Client: The target is an SCP2 domain-containing protein from Bacillales.

Target sequence: MNHELFSVEWVEQVEKEMKKGPSLERKNSVEPNYWNWIENCKKNLNIKLALVMKNDDGQNDRYAYFNIKEGEVVNGYIGTFEERGSADVVLSGTKADWIEVIEGPRNLTQNMMYRKIKLAQGNIHFFFRNIYYFVELLRCGLRVPIQEKLTSS

Starting binder: GDDDDFVELDQDDLFDLLDFVLDRSDEDIAYVLAIVIAQMFQYAFRHSLSTDPNSFRISRENYEKLMDLIDKAESGDFTDEEAEEIIDDFP

Consultant: All structures and outcomes here are computed predictions, untested by experiment.

Client: The first candidate is F45W+F56Y. Binder F45, in helix 2, lies against target Y34, W37 and Y132, with a backbone hydrogen bond to E31. Binder F56, on a strand, touches target N33 and W37. What happens?

Consultant: The pair is predicted to be harmful, so the start remains the current lead. W45 keeps the same partners, while Y56 bonds to the target's N33 backbone but leaves W37. Losing that aromatic packing may be the cost, though neither mutation is isolated.

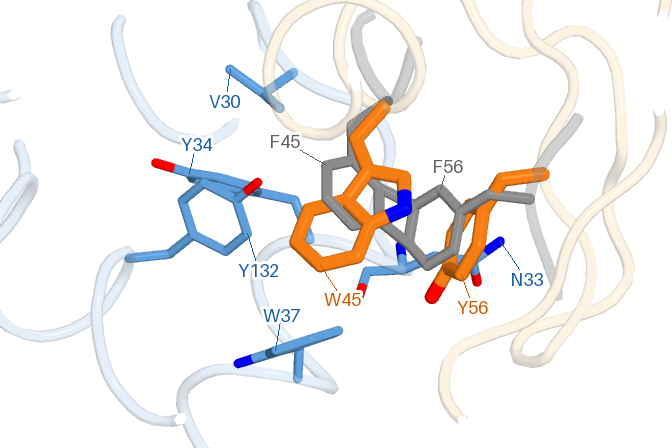
F45W+F56Y near target N33, Y34, W37 and Y132, with old side chains gray, new ones orange and target residues blue. The close-ups each come from a single predicted structure, whose polar contacts are dashed; some don't hold up in repeat predictions, and the text doesn't count them.

Client: What about Q11H+L22A+Q42L? In helix 1, Q11 touches target W37, and L22 meets target I124, H125 and F128. In helix 2, Q42 hydrogen-bonds to target Y34, N107 and Y132.

Consultant: This is predicted to be harmful too. H11 adds a bond to target Y132, but A22 loses contact, and L42 rests on the target tyrosines without hydrogen bonds. Both the shortened hydrophobic side chain and the missing amide plausibly contribute.

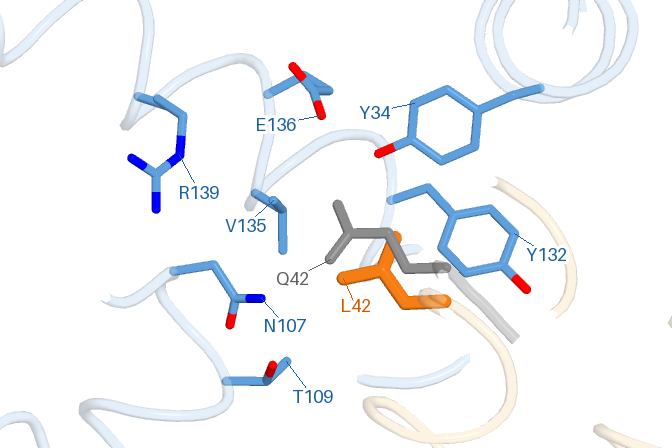
Q42L beside target Y34, N107 and Y132.

Client: And D10T+L49K? Both are loop positions without a stable target contact.

Consultant: They are predicted to be helpful and enter the current lead. K49 only grazes target E31, while binder S50 gains a backbone hydrogen bond to it. A positive charge near that glutamate may settle the loop, but D10T could also matter.

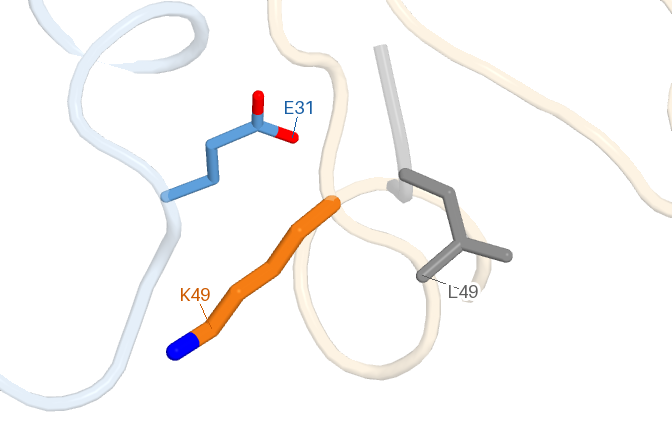
L49K beside target E31.

Client: How does E84D fare? E84, in helix 4, rests on target M113 and Y114.

Consultant: It is predicted to be harmful. D84 reaches neither, and binder A83 and Y31 lose target M113 and L119, respectively. With the charge unchanged, glutamate's extra length seems to be what counts.

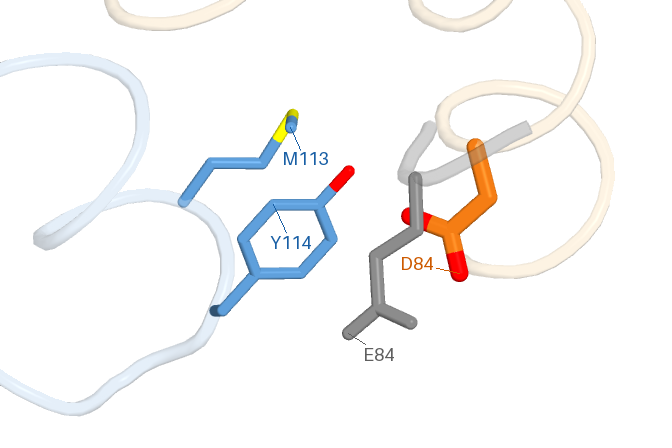
E84D beside target M113 and Y114.

Client: Loop residue S55 hydrogen-bonds through its backbone to target N33. What does S55T do?

Consultant: The mutation is predicted to be harmless, with no gain, so the current lead keeps serine. T55 makes the same bond, which probably depends little on the side chain.

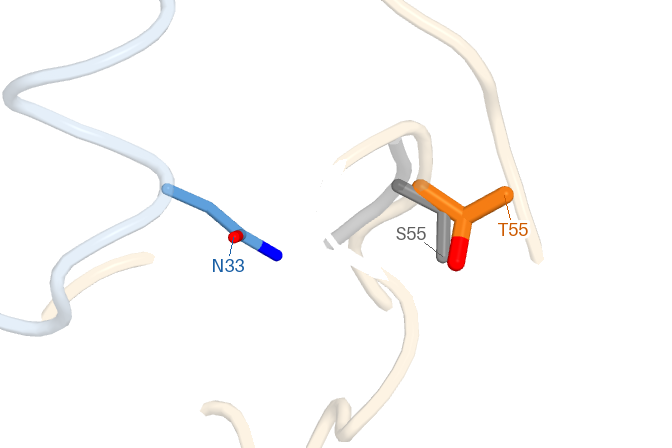
S55T beside target N33.

Client: And Q39R? Q39, in helix 2, hydrogen-bonds to target N107 and T109 and touches Q110.

Consultant: Arginine is predicted to be harmful here. It retains only the Q110 contact, and binder Y31 shifts off target L119 and I124. A neutral amide, able to donate and accept hydrogen bonds, seems to suit this polar patch better than a long, charged donor.

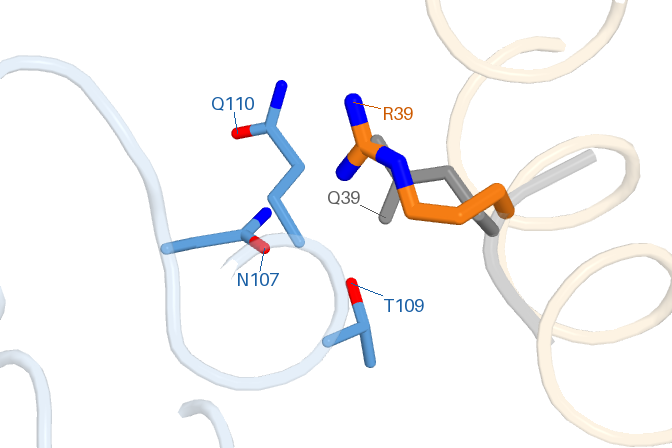
Q39R beside target N107, T109 and Q110.

Client: Next is A38L+S48G. A38, in helix 2, sits against target I131 with a backbone bond to Y132. Binder S48, in a loop, brushes target E31.

Consultant: This candidate is predicted to be very harmful. L38 adds contact with target F128, but binder Y31 again leaves target L119 and I124, and G48 has no steady partner. Leucine may wedge a close-fitting helix out of place, although glycine could also loosen the loop.

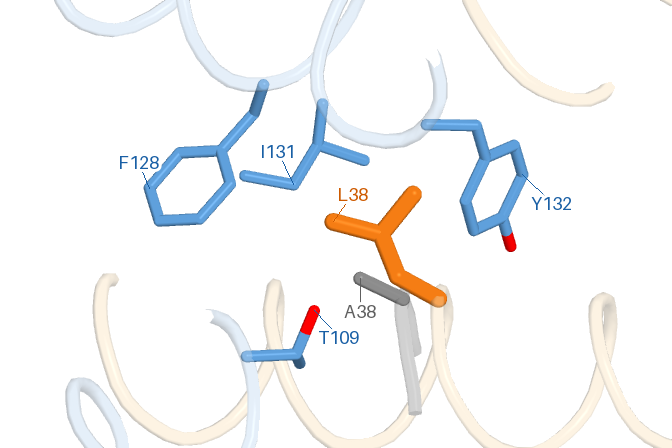
A38L among target T109, F128, I131 and Y132.

Client: What of D80E+A83V in helix 4? D80 forms a salt bridge with target R115, and A83 touches target M113.

Consultant: Together they are predicted to be harmless, but they are not carried forward. V83 still meets M113, while E80 loses the salt bridge. That bridge may be dispensable, unless valine compensates for it.

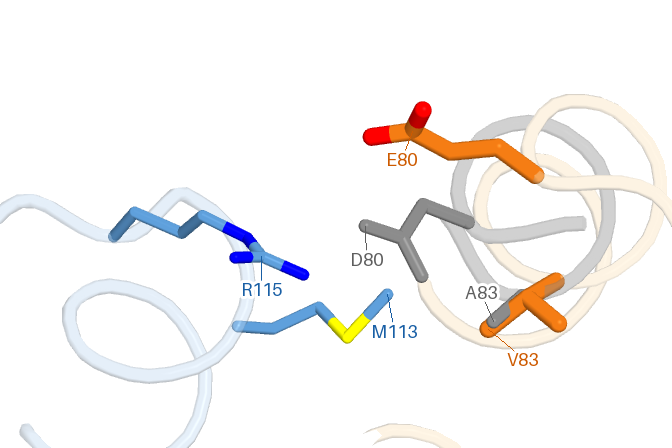
D80E+A83V beside target M113 and R115.

Client: L18, in helix 1, lies against target F128. How about L18F?

Consultant: That is predicted to be helpful, and it joins the current lead. F18 reaches target W37 and I131 as well as F128, and binder Q11 gains a bond to the W37 backbone. The larger ring probably fills this hydrophobic surface better, outweighing some contacts lost elsewhere.

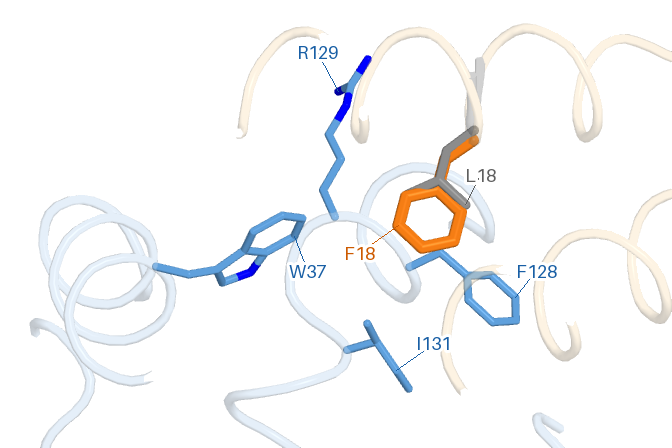
L18F among target W37, F128, R129 and I131.

Client: Consider V32L+D52Y+S55T. V32, in helix 2, touches target M113, and both loop residues bond through their backbones to target N33.

Consultant: The combination is predicted to be helpful and becomes the current lead. Each new residue keeps the same partner, and binder F45 adds packing against target E31, so the contacts explain little. S55T alone is neutral, which hints at the other mutations or a joint effect.

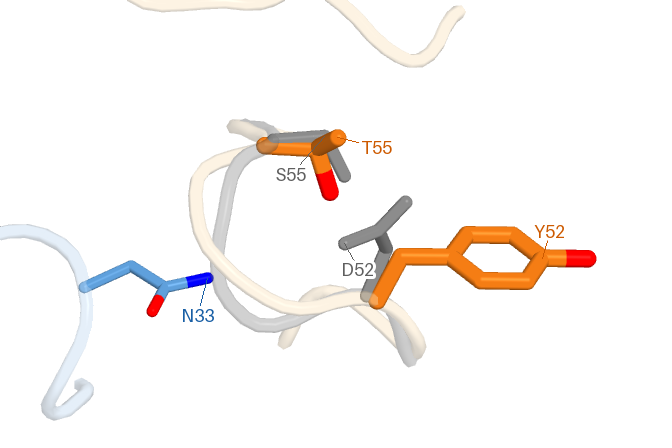
D52Y+S55T beside target N33.

Client: And I35L? I35, in helix 2, nestles among target M112, M113 and F128.

Consultant: This swap is predicted to be harmless, leaving the current lead as it is. L35 keeps those partners and adds target T109, which loses its bond to binder Q39. Either hydrophobic shape appears to fit.

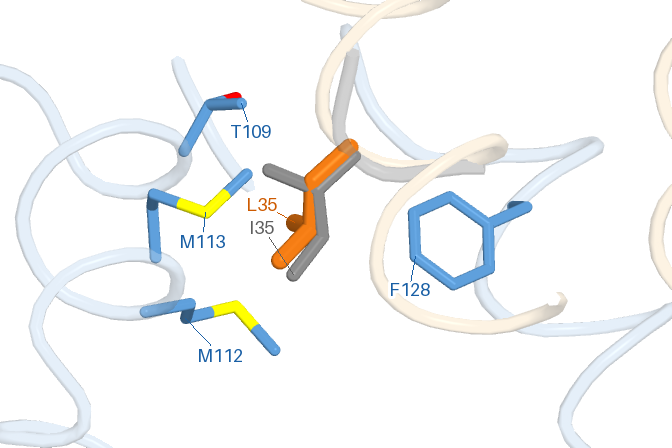
I35L among target T109, M112, M113 and F128.

Client: What happens with A38R+E84D+P91T? A38 meets target I131 and Y132, E84 meets target M113 and Y114, and the terminal P91 grazes target Q110.

Consultant: They are predicted to be severely harmful. R38 extends to target T109, while binder Q39 and Q42 lose their bonds to target N107. D84 and T91 make no lasting contact. E84D is already unfavorable alone, and a bulky arginine disturbing the neighboring hydrogen bonds likely adds to the damage.

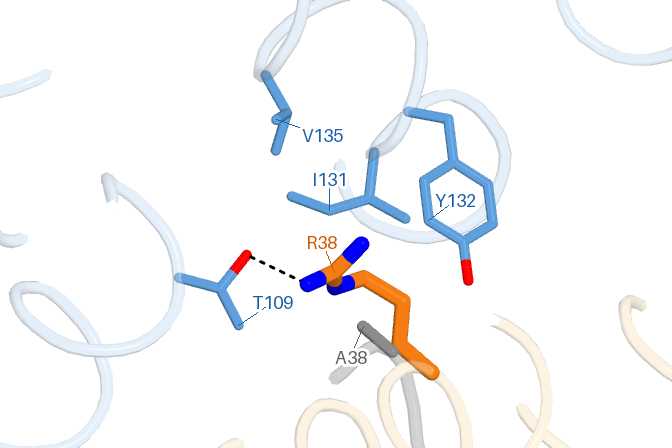
A38R among target T109, I131, Y132 and V135.

Client: How about F90V+P91Q in the binder's tail? F90 has no steady target contact, and P91 only skims target Q110.

Consultant: The pair is predicted to be harmful. Their own contacts stay much the same and don't explain it. Binder Q39, R46 and A83 lose packing on target Q110, V30 and M113, respectively, so the tail may support the binder's shape.

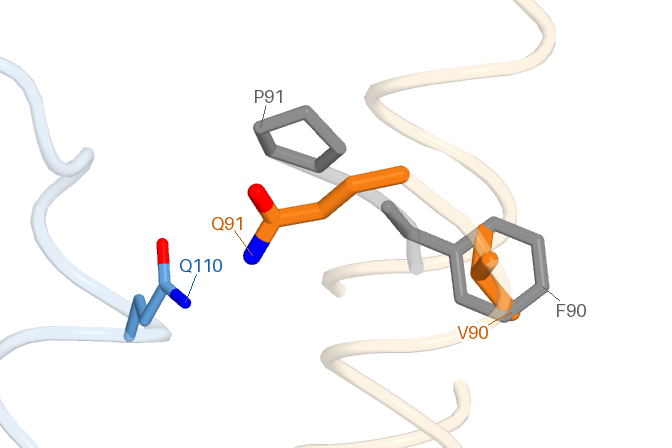
F90V+P91Q near target Q110, with the old binder overlaid on the new pose.

Client: And A38H+Q42L+A83V? A38 adjoins target I131 and Y132, Q42 bonds to target Y34, N107 and Y132, and A83 touches target M113.

Consultant: This set is predicted to be strongly harmful. H38 adds packing and a hydrogen bond with target F128, but L42 gives up its hydrogen bonds, V83 loses contact, and binder Q39 no longer bonds to target N107. The blame can't be divided, though crowding at position 38 again fits.

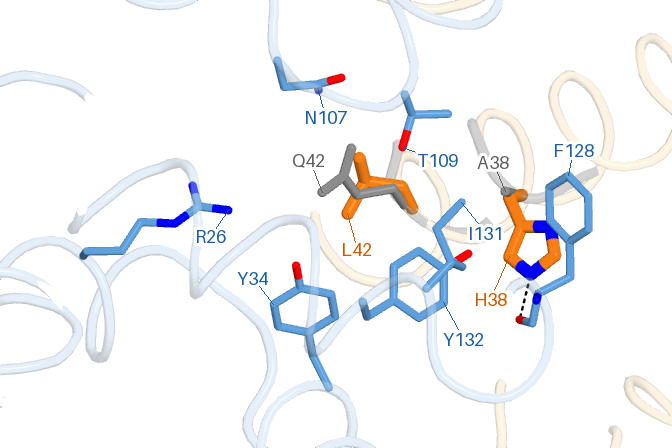
A38H+Q42L among target Y34, N107, F128, I131 and Y132.

Client: What about F18Y+Q42N+F45W? F18 now touches target F128 and I131, and Q42 has those same hydrogen bonds. F45 lies against target E31, Y34 and Y132, with a backbone bond to E31.

Consultant: These are predicted to be harmful. Y18 loses target I131, N42 loses the bonds to target Y34 and N107, and W45 packs more widely but drops its backbone bond. Asparagine is probably too short, and a hydroxyl at 18 may suit its hydrophobic surroundings poorly.

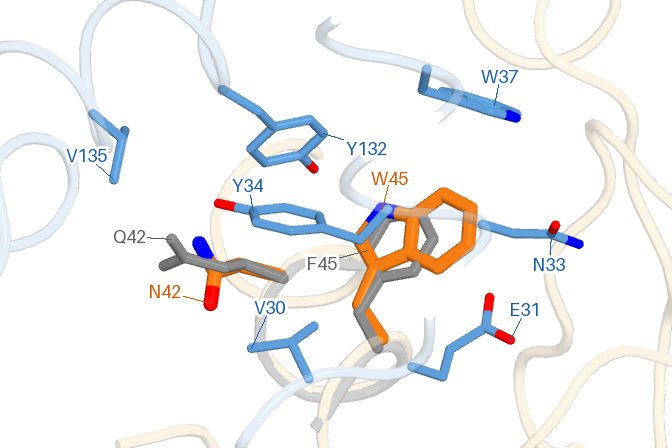
Q42N+F45W among target E31, N33, Y34, W37 and Y132.

Client: Next is A34R+A83M. Binder A34, in helix 2, faces target F128, and A83 rests on target M113.

Consultant: The candidate is predicted to be very harmful. Both contacts persist and R34 bonds to target H125, but binder F18, D19 and L22 lose packing on target I131, H125 and I124, respectively. The long arginine may push helix 1 aside, though methionine's share is unknown.

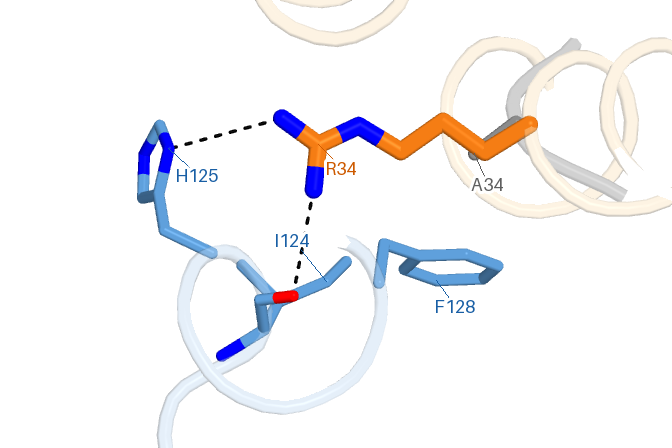
A34R beside target I124, H125 and F128.

Client: And A34S+F56V? Binder A34 touches target F128, and F56 touches target W37.

Consultant: This pair is predicted to be helpful and is carried forward. S34 and V56 keep those partners. Binder E27, Y31 and I35 gain packing on target I124, L119 and T109, respectively, while helix 1 gives up some contacts, including F18's with target I131. Compact side chains may let helix 2 settle better, but neither mutation can take sole credit.

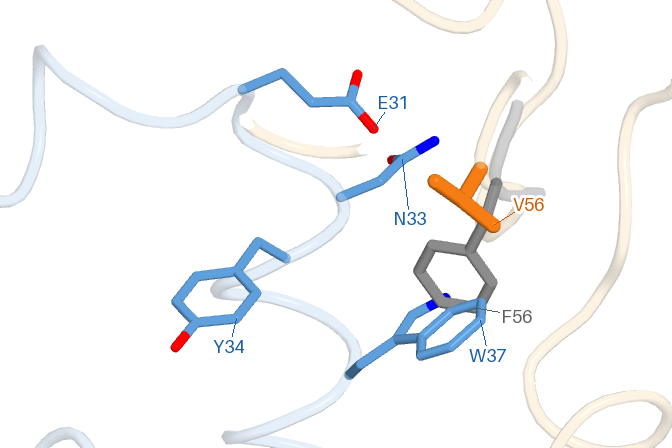
F56V beside target E31, N33, Y34 and W37.

Client: Which design comes out best overall?

Consultant: That one, which is predicted to be far better than the start. It carries D10T+L18F+V32L+A34S+L49K+D52Y+S55T+F56V.

Final binder: GDDDDFVELTQDDLFDLFDFVLDRSDEDIAYLLSIVIAQMFQYAFRHSKSTYPNTVRISRENYEKLMDLIDKAESGDFTDEEAEEIIDDFP

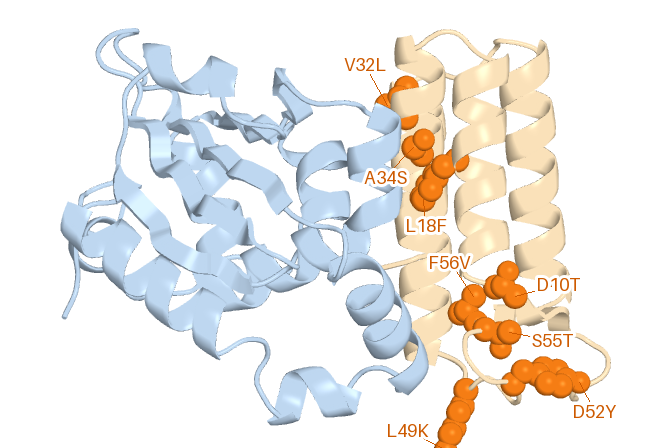
The final complex, with the target pale blue, the binder pale orange and side chains that differ from the start as orange spheres.

Client: So what does this target want from a binder?

Consultant: The predictions favor hydrophobic cover for target F128, M112 and M113, supplied by binder F18, Y31, L32 and isoleucine or leucine at 35, with L22 against target I124 and H125. Of the gains, only L18F is isolated. Binder positions 34 and 38 do best small, with serine or alanine at 34 and alanine at 38. Every candidate with a bulky residue at either fares far worse, although each carries other mutations too.

They also favor glutamines at binder 39 and 42, whose amides reach target N107, T109 and Y34, and a glutamate at 84 long enough to meet target M113 and Y114. Binder F45 and V56 lie against target W37, and the loop between them holds target E31 and N33 largely through its backbone, which may explain why several of its side chains can change.

The changes to avoid, on these predictions, are bulk at 34 or 38, arginine at 39, aspartate at 84 and, less certainly, leucine or asparagine at 42 and tryptophan at 45. A residue's extra contacts seem to be worth little when they disrupt its neighbors' fit.